Design review of a minibinder against a bacterial lactoylglutathione lyase family enzyme

The binder covered a patch of beta strands and adjoining loops, rich in aromatic side chains and dotted with acidic ones. This surface belongs to a bacterial enzyme of the catechol 2,3-dioxygenase-like lactoylglutathione lyase family. All structures here were modelled, and every binding effect is a prediction drawn from them, not a measurement.

Target sequence: MTDLFAGLPVADLARAARWYEALLAGPPAFYPNDTEAVFEVVEHGYVYIEVKPELAGSGFVTLFVDDLDARLAAIAGRGLRPESQETYENGVRKTIFRDPDGNEVGLGGGPAEASDADG

Starting binder sequence: SRLREIVEEIKRLIRENPKTVRAMLMFRGLAGDNIDPDRLESFIRALAKNGIITKEEAERLLARLDRIRN

Predicted structure:
């Protein structure tokens, strides 16, 4: 069995953890030490933030989900705005969020159902 | 192994979500057969610092770890 831990470098743990809690809809699963916080994003899949000031903001990760519209609505209700959104020719969408340090967190999913129904 | 016995005792002390305990052990490299005693020491100290185990429990575990090293 394999566990994936994907790390994103940040400058301030508490500030970043609050942002990721708002994005991911929950607090860290655990704090390994004073400089790291770990969030579960899927079974056996984790995103963690680590204080590395010289690398802060240099990371990126993308999560593909089957409930993208619901997640985007809930995230907006928690006060986060995306930086951008792309729609590819095959209808796949990718919404980009930028954390306080500049790390890129993408949320991807399928086409928006309501707008396609009108077409 | 004797190091694994310490890891199994830690699991019993933490009486929390087994999934979270597994994730913590995996993140620290303590789930496999070749347990690095330096990583185990650092992990025990972190558990105590975060209040997950008591200082007394941590001291007992660290004493056991020292006996294995010596």
């Amino acid at each position: 069995m394999t566990d994936l831990f994907a790390g994103l470098p940040v400058a301030d743990l508490a500030r970043a953890a609050r942002w990721y809690e708002a994005l991911l809809a929950g607090p860290p699963a655990f704090y390994p030490n004073d400089t790291e916080a770990v969030f579960e994003v899927v079974e056996h899949g984790y995103v963690y933030i680590e204080v590395k000031p010289e690398l802060a903001g240099s990371g990126f990760v993308t999560l593909f989900v089957d409930d993208l519209d619901a997640r985007l609505a809930a995230i907006a209700g928690r006060g986060l705005r995306p930086e951008s959104q792309e729609t590819y020719e095959n209808g796949v969408r990718k919404t980009i969020f930028r954390d306080p340090d500049g790390n890129e967190v993408g949320l991807g999913g399928g086409p928006a159902e309501a707008s396609d129904a009108d077409g | 192994s004797r190091l694994r016995e310490i890891v199994e005792e830690i699991k019993r002390l933490i009486r929390e979500n087994p999934k979270t305990v597994r994730a913590m052990l995996m993140f620290r490299g303590l789930a496999g057969d070749n347990i690095d005693p330096d990583r185990l020491e650092s992990f025990i100290r972190a558990l105590a610092k975060n209040g997950i185990i008591t200082k007394e429990e941590a001291e007992r575990l660290l004493a056991r770890l020292d006996r294995i090293r010596n």

The 70-residue helical binder met the target mainly through helix 2. Its Phe27 lay among the target's Phe5, Phe30, Pro32, Glu36, Val38 and Tyr48, while its Thr20, Ala23 and Met24 gathered around target Phe30. Each round edited the best design so far, called the reference, and was judged against it.

Round 1 made Lys49→Leu in helix 3, where the lysine had formed a salt bridge with target Asp34. The variant was predicted to gain a great deal of affinity and became the reference. The leucine rested against target Tyr31 and Asn33. Elsewhere, binder Arg22 gained a hydrogen bond to target His44, binder Arg28 gained one to the backbone of target Pro32, and binder Ala46 met that proline. Trading a probably exposed charge pair for nonpolar packing may have seated the binder more closely on this loop.

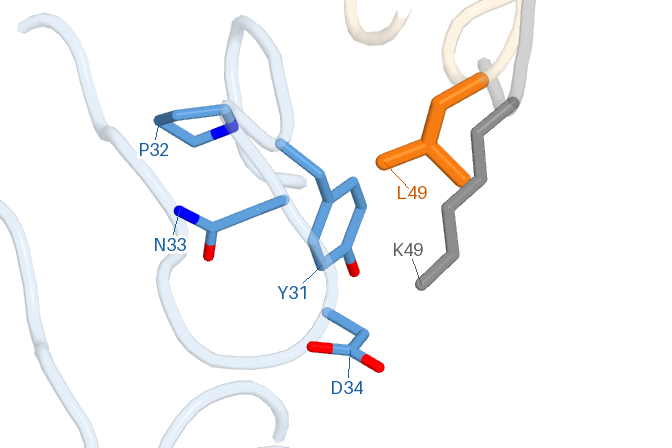
Lys49→Leu near target Tyr31, Pro32, Asn33 and Asp34, with the old binder laid onto the new pose, the old side chain gray, the new one orange and target residues blue. In every panel, a dashed line is a polar contact in that particular model; only those that persist from model to model count as bonds in the text.

Round 2 combined Ala23→Ile and Met24→Phe in helix 2. Both original residues touched target Phe30, and the alanine also touched target Tyr46. Modelled target engagement fell far below that of the reference, which was kept. No reliable bound arrangement emerged. Added bulk probably crowded a close fit, though neither edit could be blamed individually.

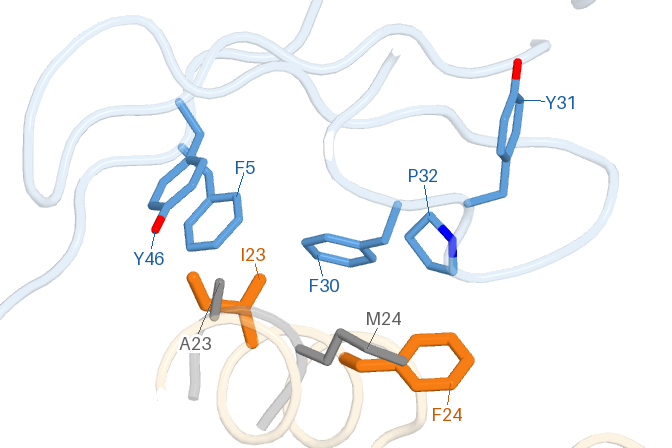
Ala23→Ile and Met24→Phe with target Phe5, Phe30, Tyr31, Pro32 and Tyr46.

Round 3 tried Arg28→Phe in helix 2, replacing the side chain that hydrogen-bonded to the backbone of target Pro32. The edit boosted predicted affinity and was carried forward. The new ring lay against the same proline, while binder Ala23 lost touch with target Phe30. Aromatic rings pack well on proline, which plausibly outweighed a hydrogen bond from a flexible arginine.

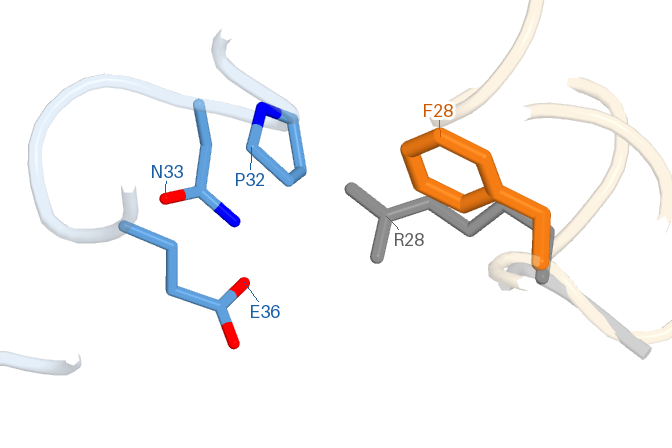
Arg28→Phe beside target Pro32, Asn33 and Glu36.

Round 4 paired Leu49→Gln with Asn50→Gln in helix 3. The leucine had contacted target Tyr31 and Asn33, and the asparagine had touched target Phe30 and Tyr31 while hydrogen-bonding to the latter's backbone. Against the target, this form was computed to perform far worse than the reference and was dropped. Gln49 made no lasting contact, and Gln50 kept its hold on Tyr31 but left Phe30. Binder Ala46 also parted from target Pro32, although binder Lys19 and Ala23 picked up target Glu40 and Phe30, respectively. Looser packing of helix 3 on the loop was a likely cause.

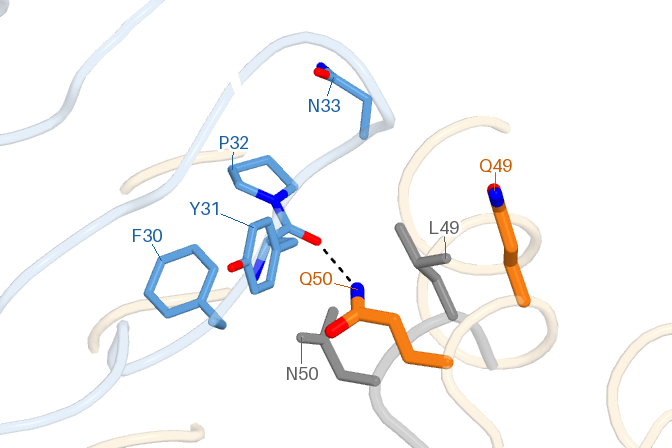
Leu49→Gln and Asn50→Gln with target Phe30, Tyr31, Pro32 and Asn33.

Round 5 made Arg2→Glu and Ile14→Gly in helix 1, where neither residue had a consistent target contact. The variant was predicted to gain affinity, and both edits entered the reference. The new residues also stayed off the target, so the contacts did not explain the gain, and it could not be assigned to either edit.

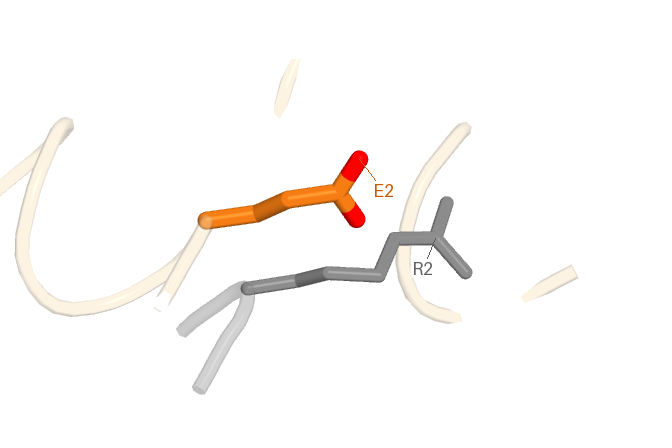
Arg2→Glu, with no target residue close enough to be drawn.

Round 6 tested Thr20→Val in helix 2, where the threonine leaned on target Phe30. Modelled engagement was comparable to that of the reference, so threonine stayed. Valine touched the same ring. The two side chains are similar in size and shape, which suggested that the hydroxyl mattered little.

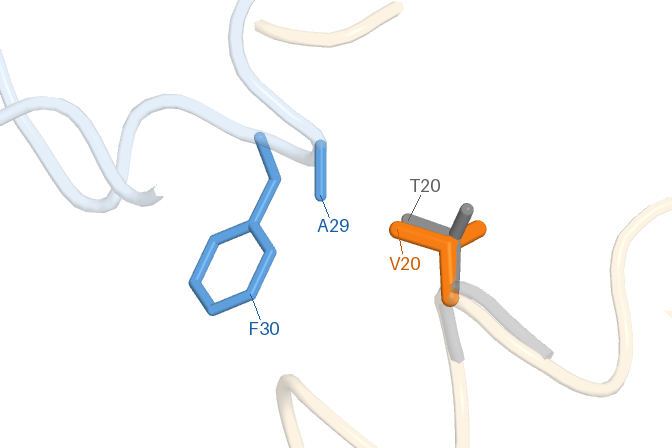
Thr20→Val beside target Ala29 and Phe30.

Round 7 made Phe28→Tyr, adding a hydroxyl to the ring that lay on target Pro32. The edit compromised predicted affinity and was not kept. Tyrosine still touched the proline and added a hydrogen bond to its backbone, but binder Phe27 lost contact with target Glu36 and Tyr48. The new bond may not have repaid the cost of taking a polar group out of water and fitting it here.

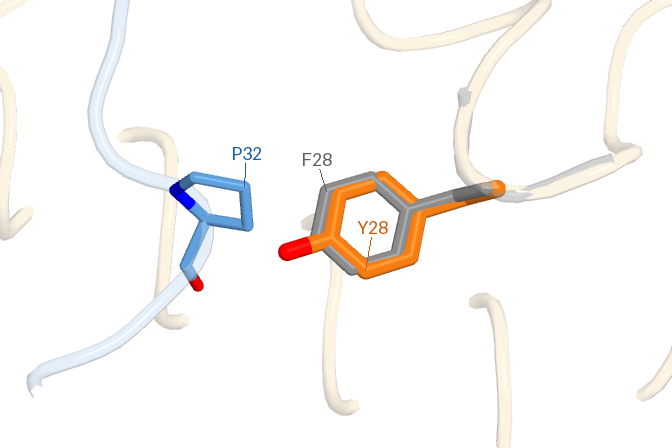
Phe28→Tyr next to target Pro32.

Round 8 combined Phe28→Tyr, again at the contact with target Pro32, with Glu57→Gln in helix 4, where the glutamate had no regular partner on the target. This form was computed to perform far worse than the reference and was set aside. Tyrosine made the same contacts as in round 7, and Gln57 stayed off the interface. The deeper loss hinted at a cost from Glu57→Gln, but the contacts offered no explanation.

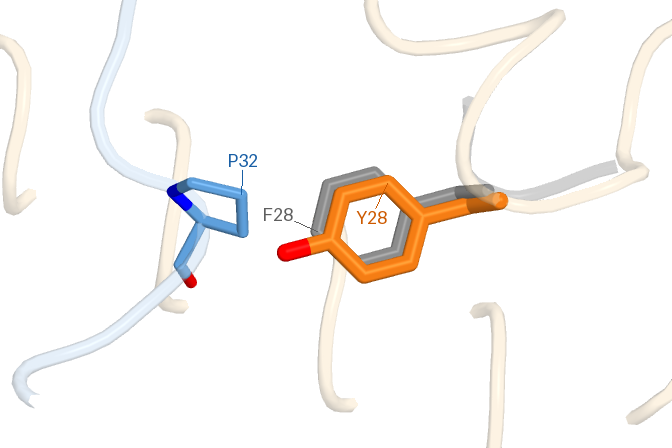
The Phe28→Tyr edit of round 8 with target Pro32.

Round 9 tried Met26→Val in helix 2, where methionine lay against target Asp3 and Phe5. The variant was expected to keep about the affinity of the reference, which remained unchanged. Valine reached both residues, so the length of methionine appeared unnecessary.

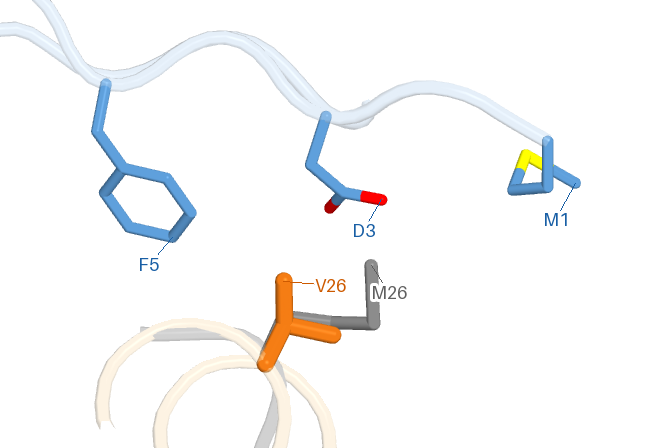
Met26→Val with target Met1, Asp3 and Phe5.

Round 10 joined Met24→Phe with Asn50→Met. Both original residues touched target Phe30, and the asparagine also held target Tyr31 through packing and a backbone hydrogen bond. Modelled engagement was sharply reduced, and the reference stood. The binder found no dependable position on the target. Crowding at position 24 would fit round 2 as well, but methionine also could not supply the asparagine's hydrogen bond, and either might have been responsible.

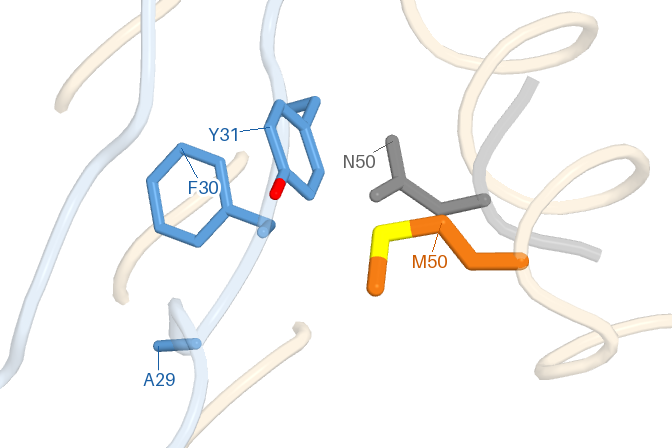
Asn50→Met near target Ala29, Phe30 and Tyr31.

Round 11 made Thr20→Phe at the threonine's contact with target Phe30. The edit severely compromised predicted affinity and was discarded. The new ring touched target Ala29 instead of Phe30, probably because it was too large for the space that threonine and valine had occupied.

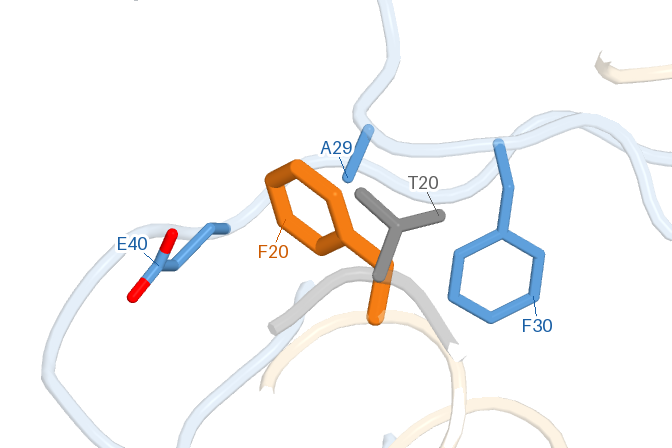
Thr20→Phe with target Ala29, Phe30 and Glu40.

Round 12 combined Ala46→Asn and Asn50→Tyr in helix 3. The alanine had sat against target Pro32, and the asparagine against target Phe30 and Tyr31, with its bond to the Tyr31 backbone. This form was computed to perform far worse than the reference and was not adopted. It gave no trustworthy model of the complex. Both replacements were larger, and one or both may have held the helix away from the loop.

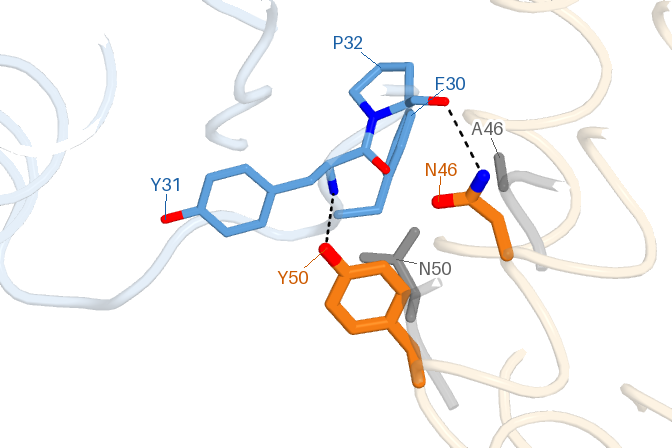
Ala46→Asn and Asn50→Tyr beside target Phe30, Tyr31 and Pro32.

Round 13 paired Lys19→Arg with Met26→Ala in helix 2. In the reference, the lysine formed a salt bridge with target Glu40, and the methionine touched target Asp3 and Phe5. The variant was predicted to keep roughly the same affinity, and neither edit was carried forward. Arginine preserved the salt bridge and alanine retained both contacts, suggesting that each could do its predecessor's job.

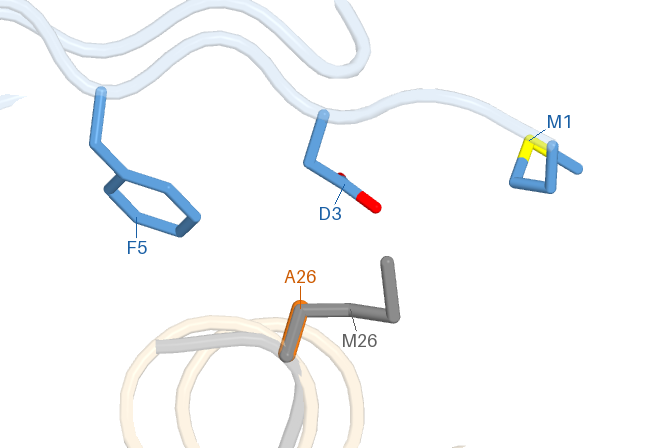
Met26→Ala near target Met1, Asp3 and Phe5.

Round 14 tested Met26→Gln at the same contact with target Asp3 and Phe5. Modelled engagement was on a par with the reference, so methionine remained. Glutamine kept those contacts and added a hydrogen bond to the backbone of target Met1. A bond to a chain end, which is often mobile and exposed to water, may have been worth little.

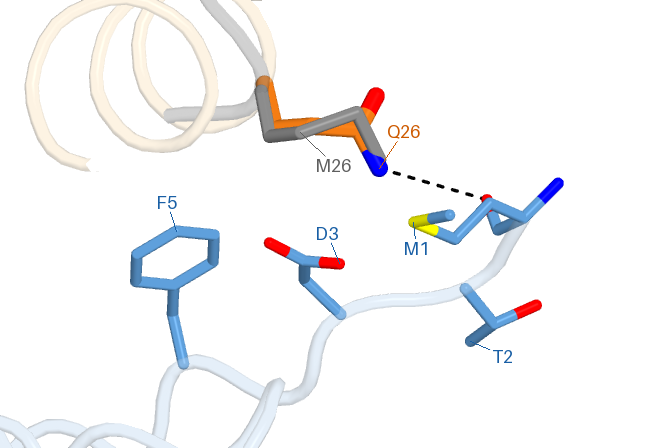
Met26→Gln with target Met1, Thr2, Asp3 and Phe5.

Round 15 made Thr20→Ile, again changing the residue that leaned on target Phe30. The edit cut predicted affinity heavily and was dropped. The binder could no longer be placed with confidence. Isoleucine is only one carbon larger than the tolerated valine, which pointed to a tight size limit.

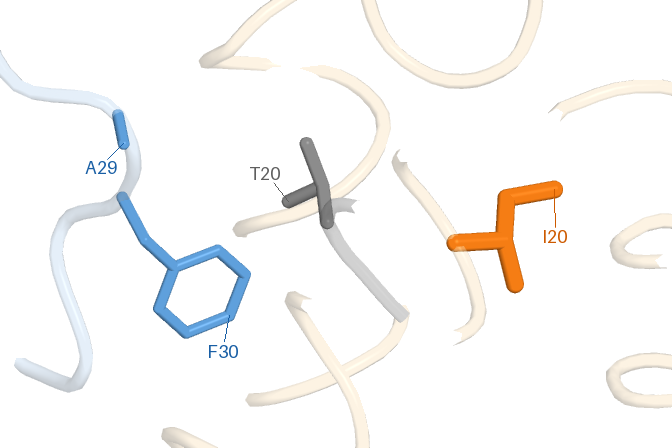
Thr20→Ile next to target Ala29 and Phe30.

Round 16 combined Arg22→Asn and Phe27→Met in helix 2. The arginine had formed a salt bridge with target Asp3 and both touched and hydrogen-bonded to target His44, while the phenylalanine had filled the middle of the aromatic patch. This form was computed to perform far worse than the reference and was not kept. Asn22 made no stable contact, Met27 retained the ring's partners except target Glu36, and binder Met26 lost target Phe5. The missing polar contacts, the missing ring or both could have caused the loss.

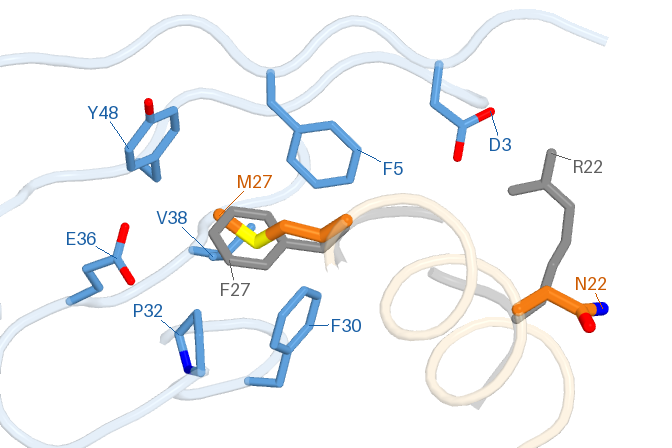
Arg22→Asn and Phe27→Met with target Asp3, Phe5, Phe30, Pro32, Glu36, Val38 and Tyr48.

The best design overall was the reference set in round 5, carrying Arg2→Glu, Ile14→Gly, Arg28→Phe and Lys49→Leu. It was predicted to bind far better than the starting design, and its interface was modelled with confidence.

Final binder sequence: SELREIVEEIKRLGRENPKTVRAMLMFFGLAGDNIDPDRLESFIRALALNGIITKEEAERLLARLDRIRN

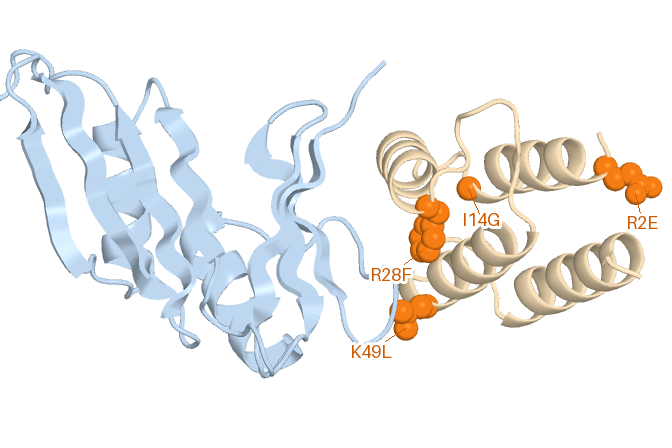
The whole final complex, with the target pale blue, the binder pale orange and the side chains that differ from the start as orange spheres.

The predictions favored a binder that packed nonpolar side chains against the target loop from Phe30 to Asn33. The clearest evidence was for leucine at binder position 49, on target Tyr31 and Asn33, and phenylalanine at 28, on target Pro32. They also favored keeping binder Phe27 in the aromatic patch, Arg22 at target Asp3 and His44, Asn50 at the target Tyr31 backbone, Met24 on target Phe30, and small residues at 23 and 46, although these were changed only in pairs. Binder position 19 reached target Glu40 with either lysine or arginine, and position 26 accepted small, branched and polar side chains. The helix 1 edits helped as a pair, for no visible reason.

The predictions argued against anything larger than threonine or valine at binder position 20 and, less directly, against added bulk elsewhere around target Phe30 and Tyr31. They also disfavored the polar alternatives tried at binder positions 28 and 49, where a hydrogen bond or salt bridge counted for less than a well-fitted nonpolar side chain.